# Substitution analysis of a minibinder against RuvC

The target was the crossover junction endodeoxyribonuclease RuvC from Candidatus Magasanikbacteria; the chain used may be a single domain of it.

Target sequence: MVILGIDPGFGRIGWGIIEGSGNDWAYVAHGCIETSAAHELSRRLFDLSEALDSIIDMYHPDLAAIESLFFNKNVTTGIQVAHARGVILLSCFKRKIEIVERTPSQVKQAVVGHGAATKDQIQKMIGLHLHLKTPITQDDAADAIAIALSAR

Starting binder, the first parent sequence: QPPEILRMTEVINLKYRDPDDVFEVISRRLNEEQRERLRKALEEVKSGEYGGDEIEIVIEDYEDGSKYFRARPVEAQ

This is the structural model for those sequences.
Amino acid sequence: MVILGIDPGFGRIGWGIIEGSGNDWAYVAHGCIETSAAHELSRRLFDLSEALDSIIDMYHPDLAAIESLFFNKNVTTGIQVAHARGVILLSCFKRKIEIVERTPSQVKQAVVGHGAATKDQIQKMIGLHLHLKTPITQDDAADAIAIALSAR
Amino acid sequence: QPPEILRMTEVINLKYRDPDDVFEVISRRLNEEQRERLRKALEEVKSGEYGGDEIEIVIEDYEDGSKYFRARPVEAQ
Repeated sequence: MVILGIDPGFGRIGWGIIEGSGNDWAYVAHGCIETSAAHELSRRLFDLSEALDSIIDMYHPDLAAIESLFFNKNVTTGIQVAHARGVILLSCFKRKIEIVERTPSQVKQAVVGHGAATKDQIQKMIGLHLHLKTPITQDDAADAIAIALSAR
Repeated sequence: QPPEILRMTEVINLKYRDPDDVFEVISRRLNEEQRERLRKALEEVKSGEYGGDEIEIVIEDYEDGSKYFRARPVEAQ
């Protein structure tokens, strides 16, 4: 089974790919999509949609895990993230990819075993779950891979 | 620097993705010179010279239709 994890932002979206079954999972890829702040919302959302289609064409995920939207931040930022999240959900639905949503606490619980895990704890546990020789230290990548792991 | 249209950064573990499949998908977005650079970078990872299995690919689109492209092995620590 191939799982796409998505850490949604507006101008910068992290993603990760894991593959496996049961208790045997592997790290396949990670990356980032960045759209131009010089463009209007509709153009940025179109560019995001096209980039996401490219990722789906490369990895053919069976399942997409997306972090739940959480409004404990700036309202303007939250609205922009909701637009991007809507495009991601629509793109996955059109490609017949099952979508699951996870809260930050659910991700932490799944990866580390408790809902208040620190970033360092998450990065260490990702390495153990995926048998990594070198840790994934880029925050966007680690967050996206953790989201994917939460949907195992 | 923010991209003019779109930047995609991708790190791929070639232990779990066939380099030929990676080349086929990525090359659709590249010109002939860029395809050769991608092929060379994929071969460098496959040779084991860097001790790792990962390739980093960056593609950035510009308004004039041109692209920035980089492909390189991810060095082992």

All structures and outcomes below were computed, not measured, and the effects described may not hold for real binding.

## 1. Variant E49K

Binding to the target under E49K was predicted to be improved, and the substitution was carried forward into a new parent sequence. Binder residue 49 lies in a loop and had no steady contact with the target, either as glutamate or as lysine. The modelled binder nevertheless settled differently. Binder L6 came to rest against target E50, R7 against D47 and M8 against I33, while I5 lost its backbone pairing with S36 and its packing on H39, and R7 no longer packed on E34. The substitution reversed a charge, but the contacts do not show why that should have helped.

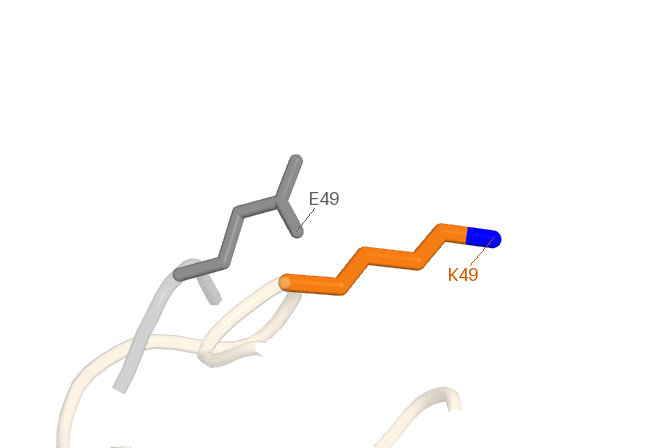
Close-up of E49K, with the old binder laid onto the new pose, the old side chain in gray and the new one in orange; no target residue, which would be blue, is close enough to be drawn. The close-ups each come from a single predicted structure, whose polar contacts are dashed; only those that persist from model to model count as bonds in the text.

## 2. Variant L6W

For the L6W variant, the predicted strength of binding shrank by a large margin, and the parent sequence was retained. Binder L6 sits on the first strand and had packed against target E50. With tryptophan there, the model reached no dependable placement of the binder, so no replacement contacts can be described. The likeliest reason is size: tryptophan is much bulkier than leucine, and this part of the interface may have had no room for it.

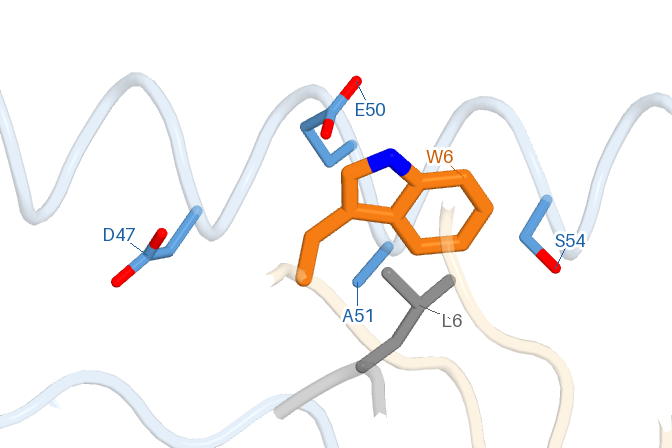
Close-up of L6W, with the variant laid onto the earlier design's pose, near target residues D47, E50, A51 and S54.

## 3. Variant E10S, Y16S

In comparison to the parent sequence, the binder carrying E10S and Y16S showed a large predicted loss of affinity for the target, and neither substitution was kept. On the first strand, binder E10 had packed on target W15 and Y59 and hydrogen-bonded to Y59. In the loop that follows, binder Y16 had packed on Y27, L132 and I136. Serine is small and uncharged, so it probably could not replace either set of contacts. The modelled complex lost its defined arrangement, and because the two changes were made together, their shares of the loss cannot be separated.

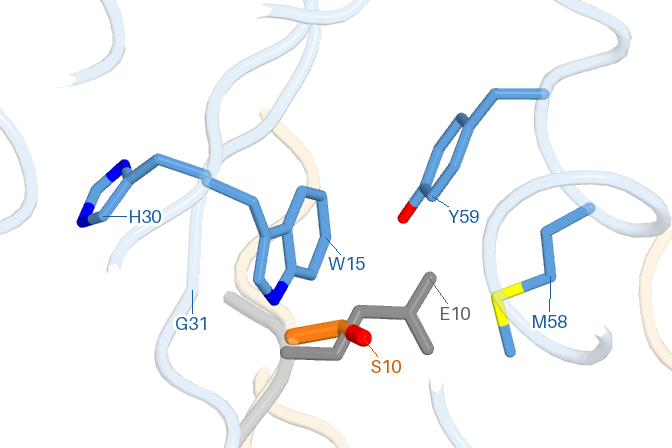
Close-up of E10S, with target residues W15, H30, G31, M58 and Y59.

## 4. Variant E4P, R37E, V58E

The short version for E4P, R37E and V58E: likely better binding, and all three substitutions entered the parent sequence. None of the original side chains, in a loop, the second helix and the second strand respectively, had a steady contact with the target. Afterwards P4 only grazed target S36, and E37 and E58 still touched nothing. The binder's pose moved again, however. I5 packed on H39 once more, and R7 regained both its packing on E34 and its salt bridge with that residue, while the contacts of L6 with E50, R7 with D47 and M8 with I33 were given up. The restored pairing of opposite charges may have contributed, but the contacts do not reveal which substitution mattered.

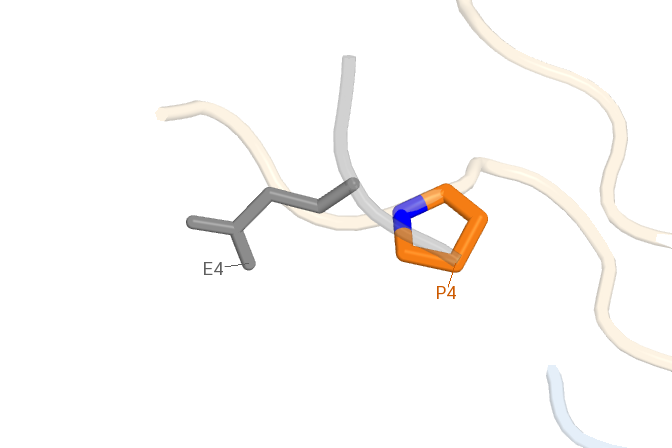
Close-up of E4P, with the old binder laid onto the new pose; no target residue is close enough to be drawn.

## 5. Variant V11T, Y16K

This variant entry, with the changes V11T and Y16K, carried a predicted verdict of stabilizing for binding, and both substitutions were adopted. Binder V11, on the first strand, had paired backbone to backbone with target H30 and packed on it. T11 kept both contacts and added a hydrogen bond from its backbone to Y27. In the neighboring loop, K16 packed on A26 and V28 just as Y16 had. Threonine is close to valine in size, which probably let it fit without disturbing the strand. The added bond is the only visible gain, although the benefit cannot be assigned to either substitution alone.

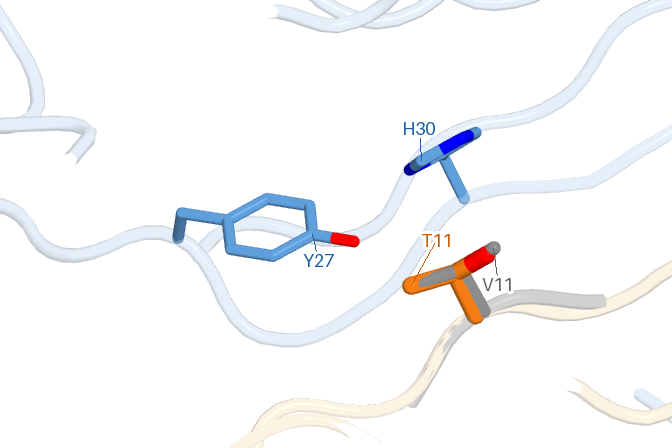
Close-up of V11T, with target residues Y27 and H30.

## 6. Variant R7Q, T9V, E75K

Binding to the target under R7Q, T9V and E75K was predicted to be impaired, and the parent sequence was left unchanged. Binder R7 had paired with the backbone of target E34, packed on its side chain and formed a salt bridge with it, despite the like charge of R12 nearby. Q7 kept only the backbone pairing. T9, two residues along the strand, had used its side chain to hydrogen-bond to Q138 and to the backbone of C32; V9 retained only its backbone pairing with C32. In the loop at position 75, a marginal contact with T134 disappeared. Glutamine has no charge to offer E34, and valine cannot hydrogen-bond through its side chain, so the drop probably reflects lost polar contacts, though not demonstrably at one position.

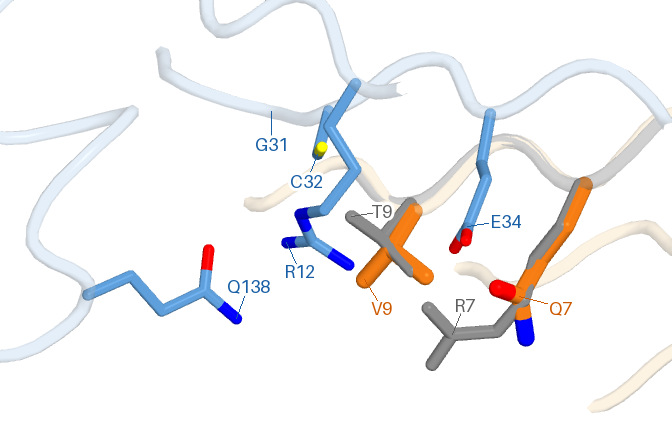
Close-up of R7Q and T9V, with target residues R12, G31, C32, E34 and Q138.

## 7. Variant I5Y, L6I

For the I5Y and L6I variant, the predicted strength of binding persisted, with about the same result as before, and the parent sequence stayed in place. Binder Y5 kept the backbone pairing with target S36 and the packing on H39, and it reached R43 and D47 as well. I6 packed on I33 and D47, where L6 had made only glancing contacts. Binder E63, a loop residue, also gained a hydrogen bond to H39 and a salt bridge with R43. These additions brought no predicted benefit, and the contacts do not explain why.

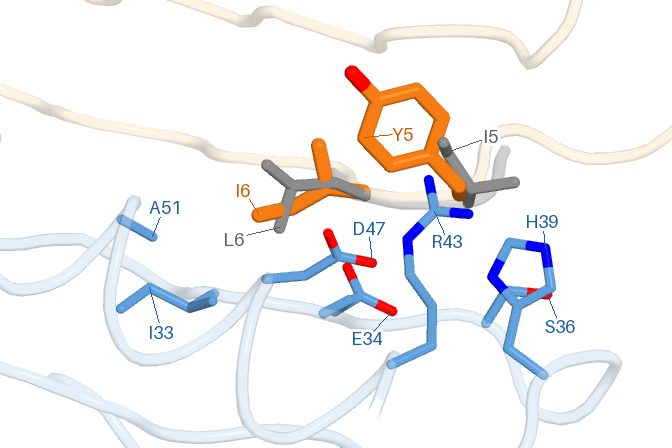
Close-up of I5Y and L6I, with target residues I33, E34, S36, H39, R43, D47 and A51.

## 8. Variant R7L, E10D, R17Y

In comparison to the parent sequence, the binder carrying R7L, E10D and R17Y showed a large predicted loss of affinity for the target, and it was not carried forward. Three polar anchors were altered at once: R7 with its salt bridge to target E34, E10 with its contacts to W15 and Y59, and R17, a loop residue that bridged to E19 and packed on V28 and Y59. No reliable placement of the binder remained. Leucine and tyrosine carry no positive charge to pair with E34 and E19, and aspartate is shorter than glutamate. Any of these differences may have mattered.

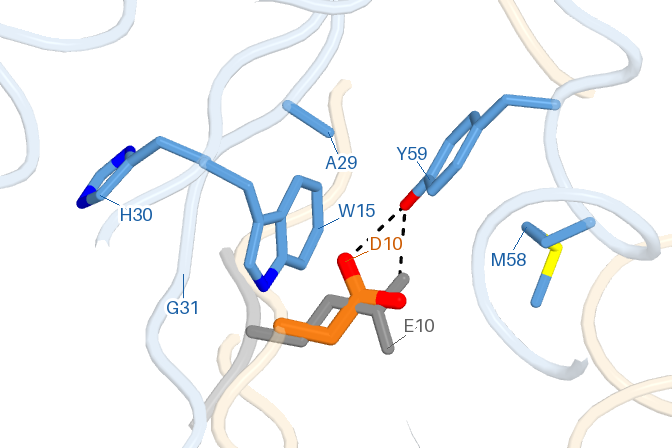
Close-up of E10D, with target residues W15, A29, H30, G31, M58 and Y59.

## 9. Variant R7K, M8E, R17N

The short version for R7K, M8E and R17N: likely much worse binding, so the parent sequence was retained. Binder K7 kept its backbone pairing with target E34 and its packing there, but not the salt bridge. E8 still packed on A51, as M8 had. N17 hydrogen-bonded to the backbone of V28 and packed on Y59, but it lost the bridge to E19. Two charge pairings were therefore missing, and a charged side chain had been placed against alanine. These are plausible reasons for the drop, but they cannot be ranked.

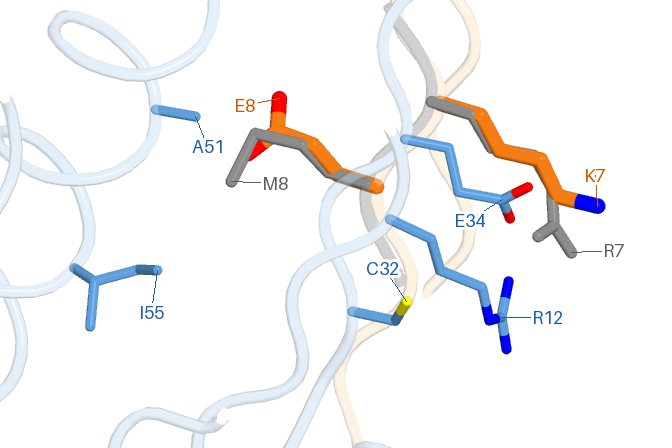
Close-up of R7K and M8E, with target residues R12, C32, E34, A51 and I55.

## 10. Variant I5V, R29A

This variant entry, with the changes I5V and R29A, carried a predicted verdict of neutral for binding, and the parent sequence was not replaced. Binder V5 preserved both the backbone pairing with target S36 and the packing on H39. On the first helix, R29 had only skimmed S54, and A29 made no steady contact. Valine is only slightly smaller than isoleucine and equally greasy, which probably explains why the edge of the strand was undisturbed.

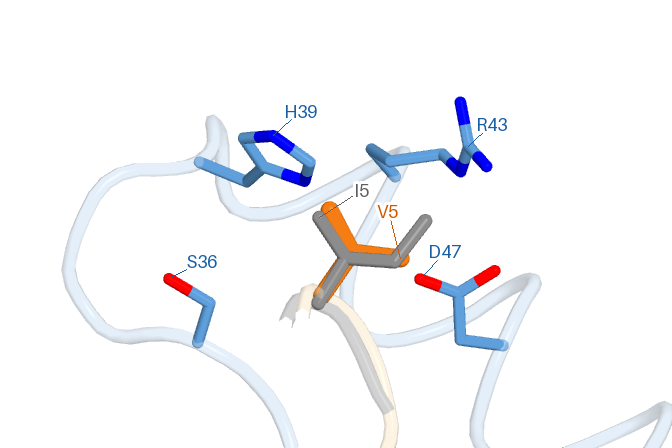
Close-up of I5V, with target residues S36, H39, R43 and D47.

## 11. Variant R17K

Binding to the target under R17K was predicted to be preserved at about the same level, and the parent sequence kept its arginine. Binder R17 had formed a salt bridge with target E19 and packed on V28 and Y59. K17 instead packed on M58 and Y59, and its side chain hydrogen-bonded to the backbone of M58. The bridge to E19 was thus dispensable in the model, at least when another positively charged, flexible side chain took its place.

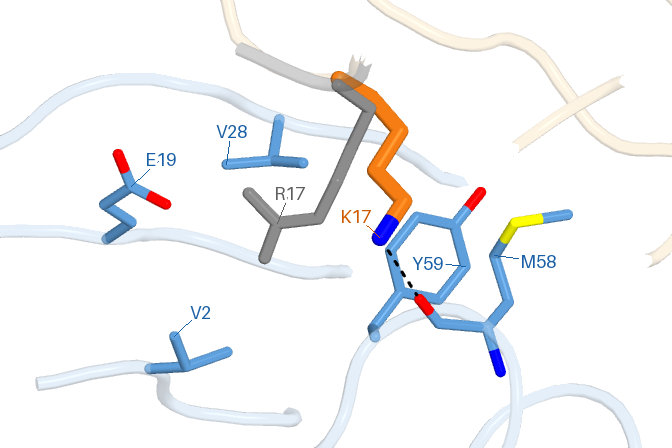
Close-up of R17K, with target residues V2, E19, V28, M58 and Y59.

## 12. Variant L6M, T11I, E63Q

For the L6M, T11I and E63Q variant, the predicted strength of binding shrank, and none of the substitutions was kept. Binder M6 packed on target I33, D47 and A51, more firmly than L6 had. I11 held every backbone contact with Y27 and H30 and still packed on H30. Q63 packed on H39, which E63 had only brushed. The one listed loss was the packing of binder K16 on A26. That is a small change, and the contacts do not account for the decline.

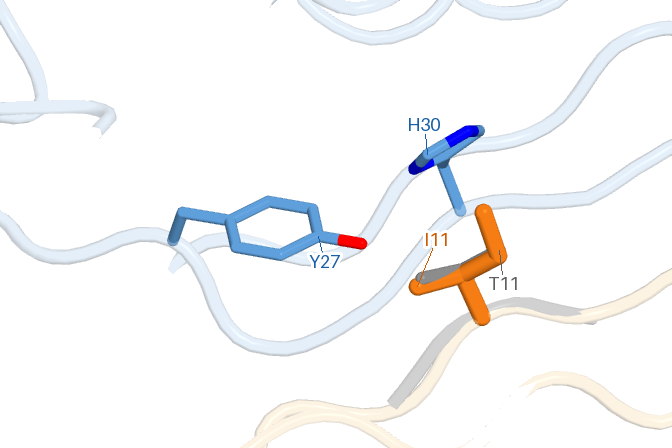
Close-up of T11I, with target residues Y27 and H30.

## 13. Variant R17N, V22L

In comparison to the parent sequence, the binder carrying R17N and V22L showed a large predicted loss of affinity for the target, and it was set aside. N17 lost the salt bridge with target E19 and the packing on V28 and Y59, keeping only a side-chain hydrogen bond to the backbone of V28. On the first helix, L22 packed on M58 as V22 had. Elsewhere, binder T9 lost its side-chain bond to the backbone of C32, and E10 no longer packed on Y59. Asparagine is short and uncharged, which may explain the weakened loop, but a contribution from V22L cannot be excluded.

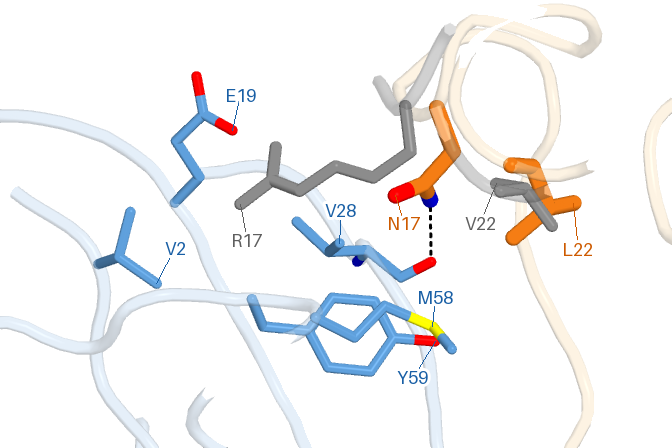
Close-up of R17N and V22L, with target residues V2, E19, V28, M58 and Y59.

## 14. Variant M8L, T9D, E75D

The short version for M8L, T9D and E75D: likely no change, and the parent sequence stood. Binder L8 packed on target I33 rather than A51. D9 kept the backbone pairing with C32 and both side-chain hydrogen bonds, to the backbone of C32 and to Q138, although its negative charge now lay near that of E34. D75 lost a faint contact with T134. K16 also lost its packing on A26, while binder R28 gained a salt bridge with D57. The retained polar contacts at position 9 may have offset the unfavorable charge.

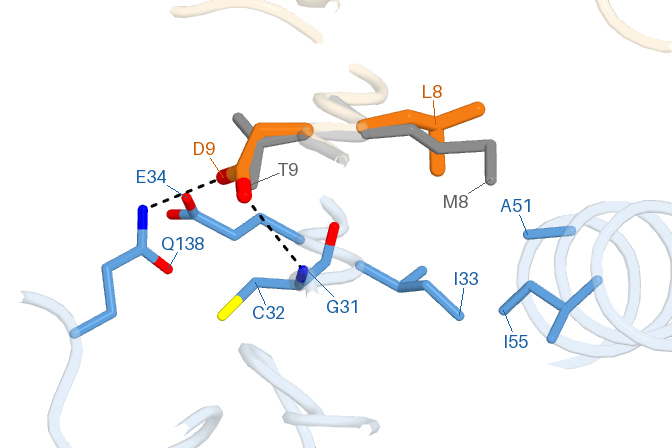
Close-up of M8L and T9D, with target residues G31, C32, I33, E34, A51, I55 and Q138.

## 15. Variant R7H

This variant entry, with the single change R7H, carried a predicted verdict of neutral for binding, and R7 remained in the parent sequence. Binder H7 kept the backbone pairing with target E34 and replaced the salt bridge and packing with a hydrogen bond to the same residue. A polar side chain that still engaged E34 was apparently sufficient here, even without the full arginine contact.

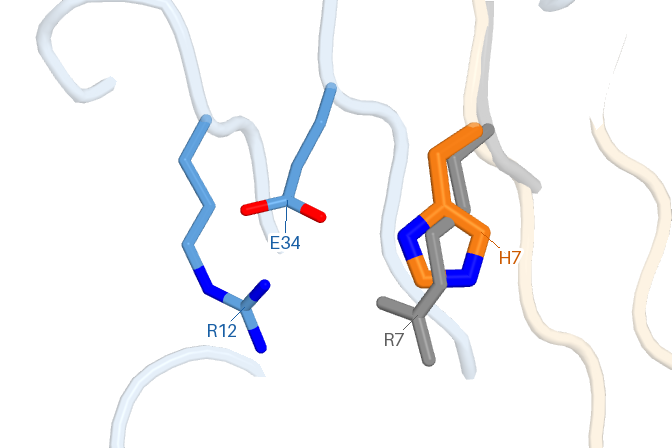
Close-up of R7H, with target residues R12 and E34.

## 16. Variant T9H, E10L, K16I

Binding to the target under T9H, E10L and K16I was predicted to be severely impaired, and the parent sequence was retained. The pose shifted: binder H9 now paired with the backbone of target E34 and hydrogen-bonded to that residue, instead of engaging C32 and Q138. L10 made only weak contacts around W15, C32, I33 and A51, without the hydrogen bond to Y59, and I16 touched nothing steadily. R7 turned from E34 to a salt bridge with D47, and I5 left H39. Leucine cannot supply the polar contact that glutamate made, which may be part of the cause, but the three substitutions cannot be separated.

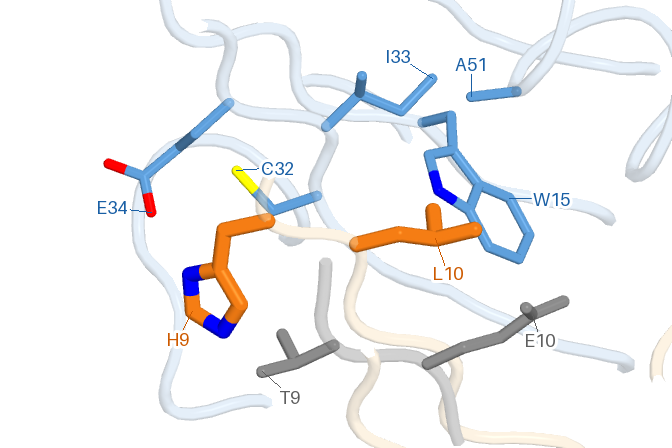
Close-up of T9H and E10L, with the old binder laid onto the new pose, near target residues W15, C32, I33, E34 and A51.

## 17. Variant E10I, R17Y

For the E10I and R17Y variant, the predicted strength of binding shrank greatly, and the parent sequence was unchanged. Binder E10 had held target W15 and Y59, and R17 had bridged to E19 while packing on V28 and Y59. Both substitutions removed a charge, and the model no longer gave a trustworthy arrangement of the complex. Loss of these polar contacts is a reasonable explanation, though the two positions were not tested separately here.

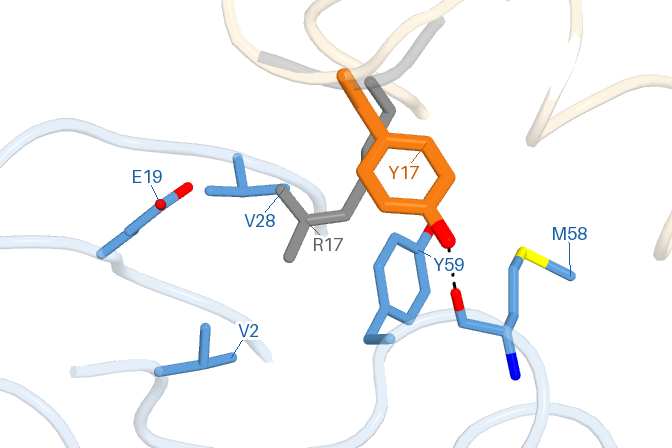
Close-up of R17Y, with target residues V2, E19, V28, M58 and Y59.

## 18. Variant I12Q

In comparison to the parent sequence, the binder carrying I12Q showed a large predicted loss of affinity for the target, and the substitution was rejected. Binder I12, on the first strand, had only light contacts with target V28, A29 and Y59. Q12 packed on Y59 and hydrogen-bonded to it, an apparent local gain. Elsewhere, however, binder T9 lost its side-chain bond to the backbone of C32, and R17 lost its salt bridge with E19. A polar side chain in place of a greasy one may have suited this position poorly.

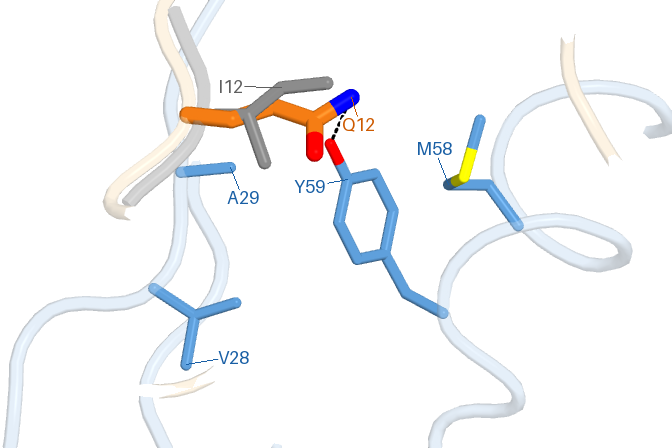
Close-up of I12Q, with target residues V28, A29, M58 and Y59.

## Final design

The best design was therefore the parent sequence established by V11T and Y16K, which also carried E49K, E4P, R37E and V58E. It was predicted to bind far better than the starting binder.

Final binder sequence: QPPPILRMTETINLKKRDPDDVFEVISRRLNEEQREELRKALEEVKSGKYGGDEIEIEIEDYEDGSKYFRARPVEAQ

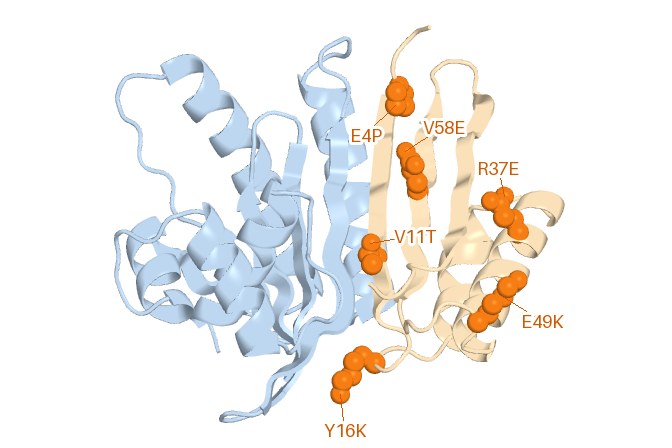
The whole final complex, with the target in pale blue, the binder in pale orange and the side chains that differ from the start shown as orange spheres.

## What this target wants from a binder

The predictions favor a binder whose first strand pairs along target residues 28 to 36, with the following loop and first helix covering V28, Y59 and M58.

At position 5, a greasy or aromatic side chain beside H39 was tolerated. Position 6 disfavored tryptophan, while isoleucine was accepted alongside I5Y. Position 7 should engage E34: arginine and histidine both served, whereas glutamine, lysine and leucine appeared only in weaker combinations. Position 9 seems to benefit from a side chain that can hydrogen-bond to Q138 and the backbone of C32, as threonine and aspartate did.

Glutamate at position 10, facing W15 and Y59, is the safest choice. Serine, aspartate, leucine and isoleucine all accompanied large predicted losses, though never as the only change. Position 12 should stay greasy, since glutamine alone was costly. Position 17 favors a long, positively charged side chain: lysine matched arginine, while asparagine and tyrosine occurred only in much weaker combinations. On the helix, V22, V25 and I26 offer M58 a greasy surface, but only V22 was varied, and not by itself.

Residues away from the interface deserve attention too. E49K alone improved the prediction without touching the target, and so did the largely non-contacting set E4P, R37E and V58E. Conversely, extra contacts were no guarantee of a better result, as I5Y with L6I and I12Q showed. The predictions therefore favor preserving the polar anchors and the greasy position 12 over simply adding contacts.